Interviewer: What surface of the target does this binder cover?

Designer: It covers a patch of helices, loops and strands on a bacterial peptidase, where hydrophobic and charged side chains lie together. All the structures and binding effects here come from computation rather than measurement.

Interviewer: The target sequence is: MNPMLVSRFRRILALLESAETLEDMNLPGLCLHQLKGNRRGTWAVKVSGNWHVTFRLKEGDIIDVDYEDYH

The binder is a nanobody, and it starts as: QVQLAETGGGLVQPGGARTLSCAASESLSNFYSMGWYRQAPGKPRELVAEINFLGETDYGDSLKGRFTISRDNAANTVNLQMNNLAPEDTALYYCNAEDSRIRSNKSYWGQGTQVTVSS

Here is the predicted structure of the unmutated complex.
Amino acid sequence: MNPMLVSRFRRILALLESAETLEDMNLPGLCLHQLKGNRRGTWAVKVSGNWHVTFRLKEGDIIDVDYEDYH
Amino acid sequence: QVQLAETGGGLVQPGGARTLSCAASESLSNFYSMGWYRQAPGKPRELVAEINFLGETDYGDSLKGRFTISRDNAANTVNLQMNNLAPEDTALYYCNAEDSRIRSNKSYWGQGTQVTVSS
């Protein structure tokens, strides 16, 4: 993985740990959005290109953190 | 503590239209998502429409095109415009809101408002 992508990924994980509200994740360049349809309830932020970090909210925690290619 | 109050239900003739409204006891900015679900007797509760704080919407698979969700932040309401109603739309309609706070998030539900479409 590109070292700059590793650094961006780590910053996103740190934001997930520190955020108090989901709106705190709505930062420029992250392109926060919710997935549709059968993945409703899953949220995504952009890492680079088509690659995203996805996650869900459940029972007071962020869960199912994953790194996904949107193609 | 958070209260959601649905209005706009009642009896409607087939082909008719109706707007449901959900008033929240707090600012809508406290919720990352609000929406409408419905439950007919003997069936599981199903998504009708959802709108999140980014303005993104999602609809139940069979409901797209007839129903439109919108939010009015100034009035603290989320509205569901229902068009071309049919007997299969008869159900108890519930408002839902999801707390924006990640570590203490709660799901809030209204008491429901009945929509009955007579044949």

Numbering runs sequentially along each chain, with no antibody scheme. What does L to M at position 54, in the binder's CDR2 loop, do?

Designer: It is predicted to be harmful. L54 rests against target L32, and with methionine the binder cannot be placed reliably. The branched leucine may fit better than a longer, more flexible chain. The starting design remains the current lead.

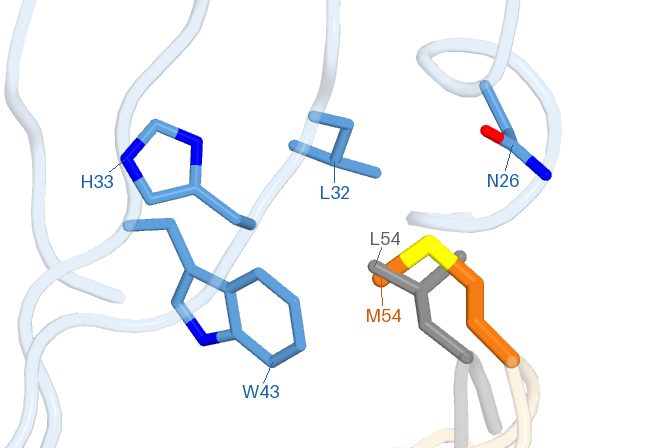
L to M at position 54, with the old side chain gray, the new one orange, and target N26, L32, H33 and W43 blue. Here and below, any dashes link polar atoms that lie close in one sampled model; a bond that most other predictions lack is treated as absent in the text.

Interviewer: And R to H at position 101, in CDR3?

Designer: Predicted affinity is about the same, so the edit is not kept. Arginine only grazes target E20 and T21, while histidine lies against T21. Elsewhere, one contact forms and one hydrogen bond disappears.

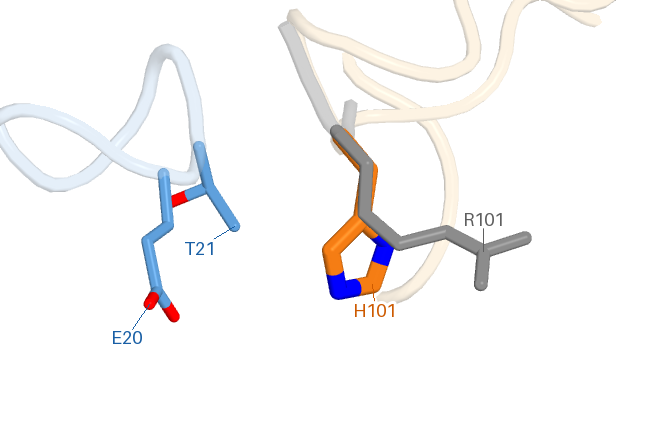
R to H at position 101, beside target E20 and T21.

Interviewer: What about F to N at position 53, in CDR2?

Designer: That is a large predicted loss. The ring nestles among target L22, E23, L32 and W43, and the asparagine candidate has no dependable binding arrangement. A small polar amide probably cannot cover this largely hydrophobic patch.

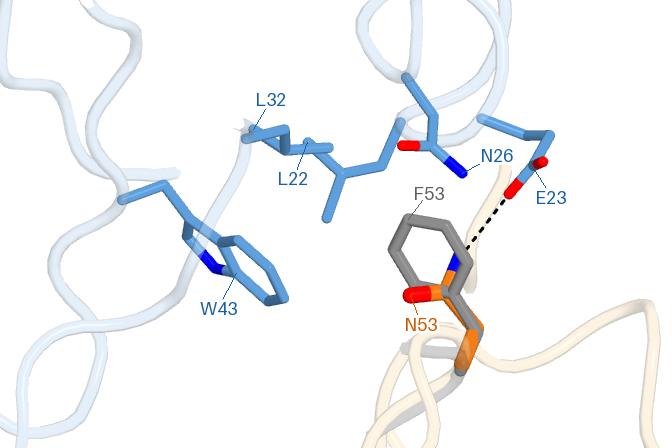
F to N at position 53, with target L22, E23, L32 and W43.

Interviewer: How does I to Q at position 102, in CDR3, fare?

Designer: Predicted affinity is far lower. Isoleucine touches target A19, E20, T21, L22, L57 and I62, and its backbone hydrogen-bonds to that of E20. With glutamine the binder's placement becomes uncertain, which suggests that this site needs a nonpolar side chain.

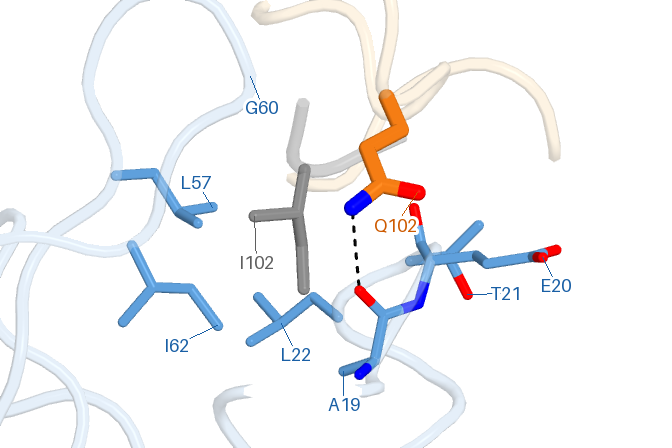
I to Q at position 102, among target A19 through L22, L57 and I62.

Interviewer: What happens with E to Y at position 56, in CDR2?

Designer: It is predicted to be very harmful. Glutamate lies against target H33 and hydrogen-bonds to the backbone of Q34. A bulky ring may be unable to reproduce that bond, but there is no trustworthy pose to confirm this.

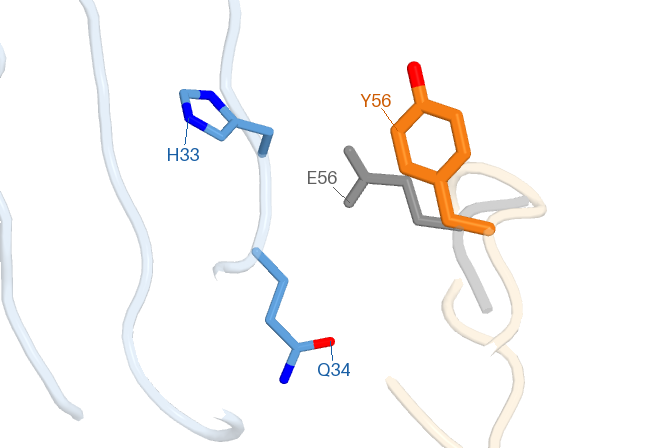
E to Y at position 56, near target H33 and Q34.

Interviewer: And S to E at position 100, in CDR3?

Designer: A predicted loss. Glutamate retains serine's contact with target T21 and its backbone bond to L22, but brings a negative charge close to target E23. Repulsion is the likely cost, and a new salt bridge between binder D58 and target R40 does not rescue the candidate.

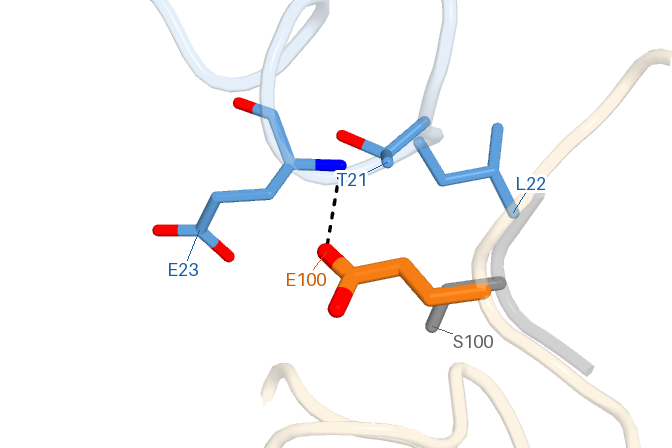
S to E at position 100, with target T21, L22 and E23.

Interviewer: What does I to L at position 102 do?

Designer: It is predicted to be helpful, and this candidate becomes the current lead. Leucine keeps the backbone bond to target E20 and all of isoleucine's neighbours except L22, while binder R103 gains a backbone bond to target G60. Moving the side chain's branch point outward may let the loop settle better.

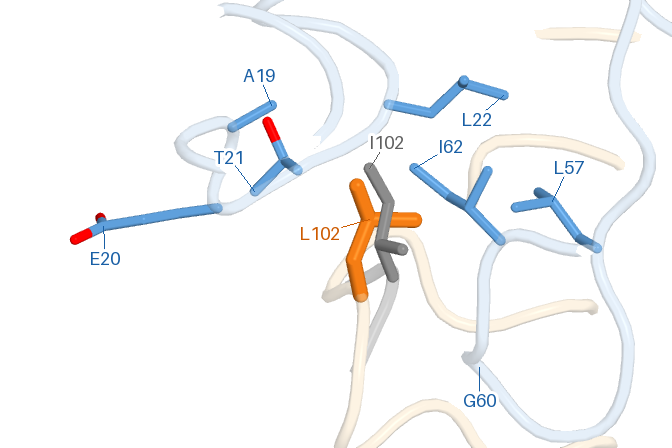
I to L at position 102, among target A19 through L22, L57, G60 and I62.

Interviewer: On that lead, what about S to M at position 100?

Designer: Predicted affinity is higher, so M100 is carried forward. In the current lead, serine hydrogen-bonds to target E23. Methionine gives that up but stretches along T21, L22 and E23, preserving the backbone bond to L22. Broader contact without added charge plausibly explains the gain. Binder N105 also comes to rest against target E59.

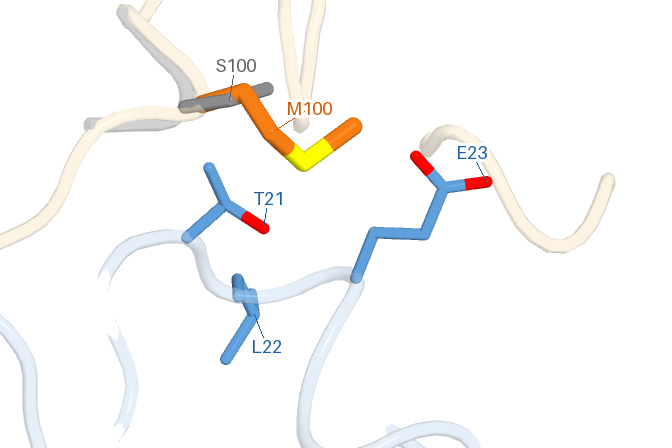
S to M at position 100, beside target T21, L22 and E23.

Interviewer: And N to G at position 105, in CDR3?

Designer: It is a predicted gain and joins the current lead. Asparagine leans on target E59, whereas glycine only brushes E59 and G60. The contacts do not explain the improvement, though glycine might ease strain in the loop.

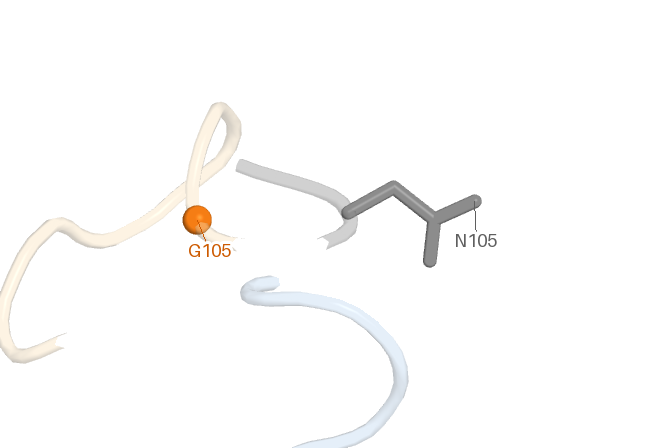
N to G at position 105, with the old binder laid onto the new pose and no target residue close enough to draw.

Interviewer: How about F to S at position 53?

Designer: That is predicted to be very harmful. In the current lead, the ring reaches target L22, E23, N26, L32 and W43, while serine makes no lasting contact. Binder L54 now touches W43, but apparently cannot replace the missing ring.

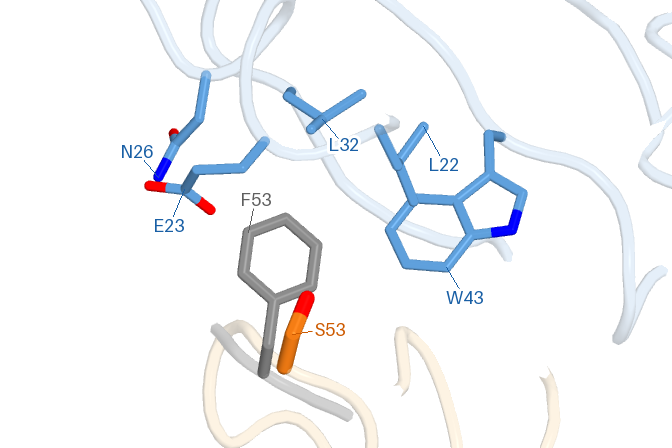
F to S at position 53, with target L22, E23, N26, L32 and W43.

Interviewer: What follows from R to W at position 103, in CDR3?

Designer: A large predicted loss. Arginine hydrogen-bonds to the backbone of target L16, E17 and A19, where a helix gives way to a loop. Tryptophan keeps the backbone bond to G60 and touches D61, but loses those bonds at the helix end. Arginine's positive charge and multiple donors probably suit the carbonyls exposed there.

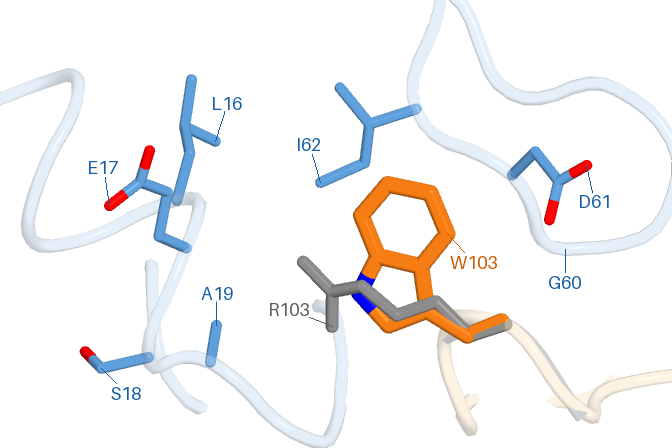
R to W at position 103, with target L16 through A19, G60 and D61.

Interviewer: And F to Y at position 53?

Designer: Predicted affinity is far lower. Tyrosine still meets target L22, E23, L32 and W43 and adds a hydrogen bond to E23, but contact with N26 goes, as does binder R103's bond to target L16. The hydroxyl may be awkward to accommodate, though these changes hardly explain so large a drop.

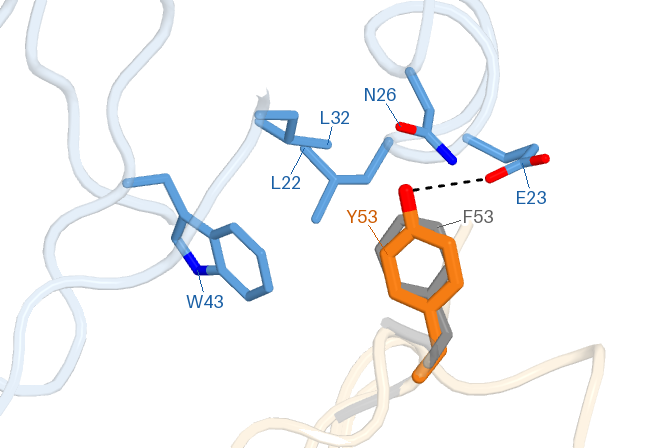
F to Y at position 53, among target L22, E23, N26, L32 and W43.

Interviewer: What about T to Q at position 57, in CDR2?

Designer: It is predicted to be harmless but no better, so threonine stays. Both residues hydrogen-bond to target K36 through their own backbone, which is probably why the swap matters little.

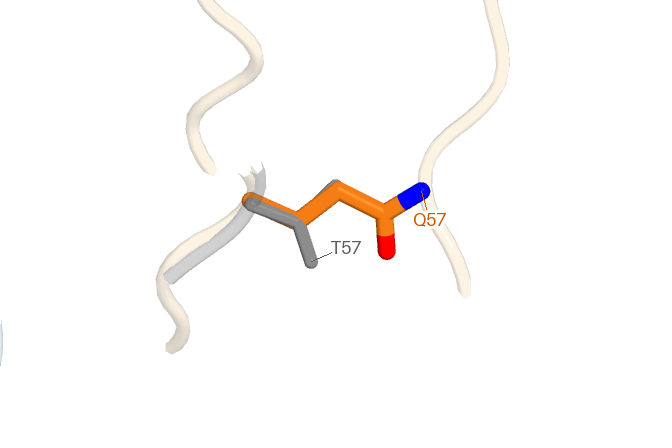
T to Q at position 57, with no target residue close enough to draw.

Interviewer: How does L to V at position 102 compare?

Designer: Predicted affinity is lower. Valine keeps the backbone bond to target E20, adds one to D61 and touches L22, but no longer reaches A19. Being hydrophobic seems insufficient here, and leucine's extra length may fill the site better.

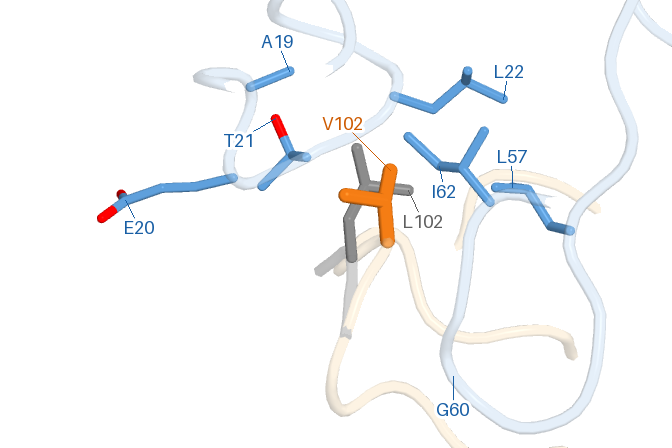
L to V at position 102, among target A19 through L22, L57 and I62.

Interviewer: And L to W at position 54?

Designer: The predicted loss is large. Leucine sits against target L32, whereas the tryptophan candidate cannot be positioned with any certainty. Since methionine also does poorly, size and shape probably matter here beyond hydrophobicity alone.

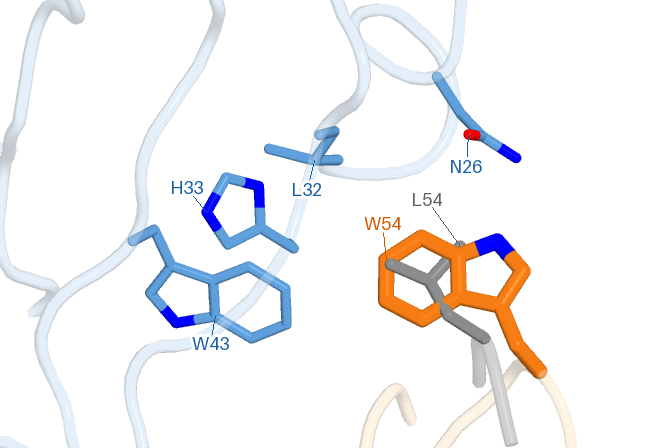
L to W at position 54, near target N26, L32, H33 and W43.

Interviewer: What does D to F at position 58, in CDR2, do?

Designer: It is predicted to be helpful and enters the current lead. Aspartate touches target R40 and hydrogen-bonds to the backbone of G37. Phenylalanine drops that bond and lies across Q34, K36 and R40. Binder E50 loses some packing with R40, and binder N52 loses a bond to Q34. The ring presumably more than compensates, since even polar side chains offer hydrocarbon stretches to rest on.

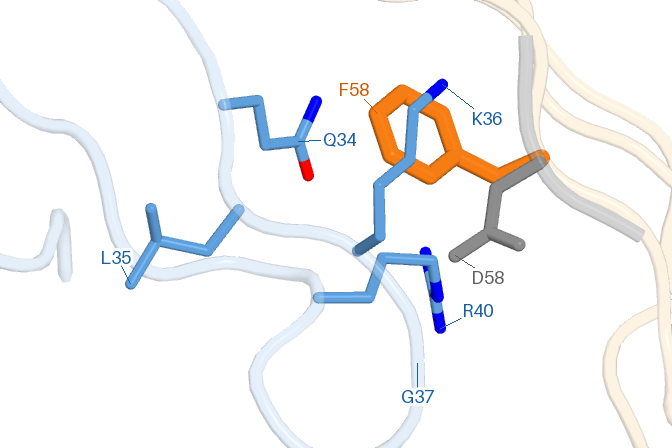
D to F at position 58, with target Q34, K36, G37 and R40.

Interviewer: How about R to P at position 103?

Designer: That edit is predicted to be harmful. Proline only skims target E59, G60 and D61, and the hydrogen bonds to L16, E17, A19 and G60 vanish. Its lack of donors is the likely reason, although the contacts leave unclear why tryptophan costs more.

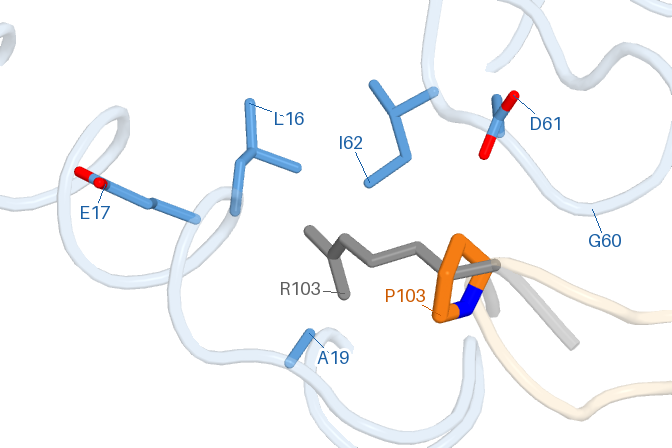
R to P at position 103, with target L16, E17, A19, G60 and D61.

Interviewer: And F to R at position 58?

Designer: Predicted affinity is much lower. Arginine still touches target R40, but loses the ring's contacts with Q34 and K36 and puts two positive charges together. Hydrogen bonds from binder Y37, E50 and T57 to target R40, Q34 and K36, respectively, also go, though binder N52 regains its bond to Q34. Repulsion may unsettle this whole side of the interface.

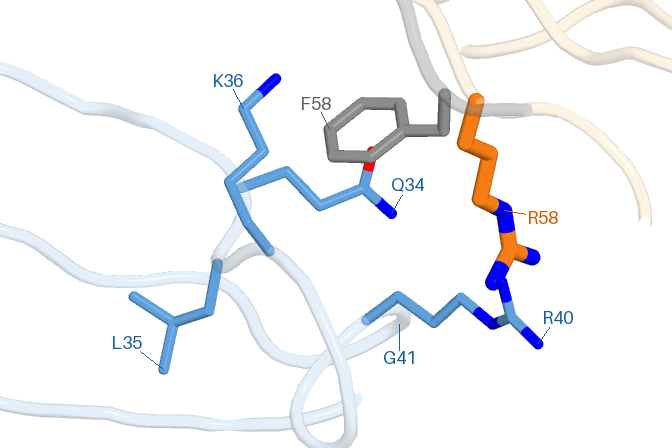
F to R at position 58, beside target Q34, K36 and R40.

Interviewer: Which design comes out best overall?

Designer: The one combining D to F at position 58, S to M at position 100, I to L at position 102 and N to G at position 105. Its predicted affinity is far higher than the starting design's, and its interface is modelled with confidence.

Its sequence is: QVQLAETGGGLVQPGGARTLSCAASESLSNFYSMGWYRQAPGKPRELVAEINFLGETFYGDSLKGRFTISRDNAANTVNLQMNNLAPEDTALYYCNAEDMRLRSGKSYWGQGTQVTVSS

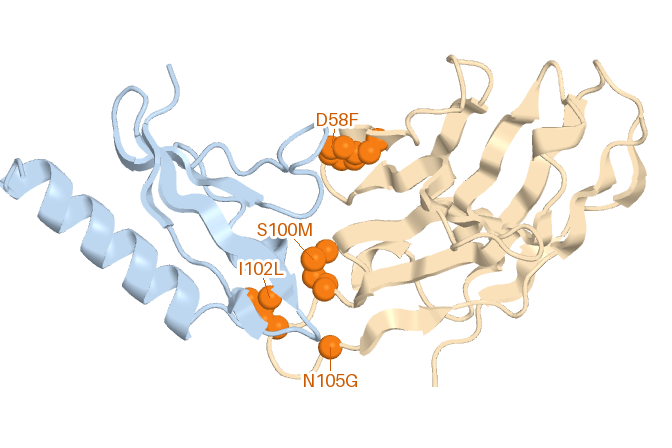
The whole final complex, with the target pale blue, the binder pale orange and the side chains that differ from the start as orange spheres.

Interviewer: So what does this target want from a binder?

Designer: The predictions favor well-fitted nonpolar side chains alongside hydrogen bonds to the target's backbone. In CDR2, that means phenylalanine at 53 on the patch around target L22, L32 and W43, leucine at 54, glutamate at 56 for the backbone of target Q34, and phenylalanine at 58 across Q34, K36 and R40. The binder's Y32 touches target L22, W43 and L57, and its Y37, L47 and E50 engage R40, though no edit tests these.

In CDR3, they favor methionine at 100 along target T21 to E23, leucine at 102 reaching A19, L57 and I62, arginine at 103 for the helix end, and glycine at 105. Binder positions 57 and 101 each tolerate the one alternative tried.

The predictions argue against polar replacements at 53 or 102, even tyrosine at 53, and against shortening 102, lengthening or enlarging 54, or giving up the hydrogen bonds at 56 and 103. They also disfavor a negative charge beside target E23 and a positive one beside target R40.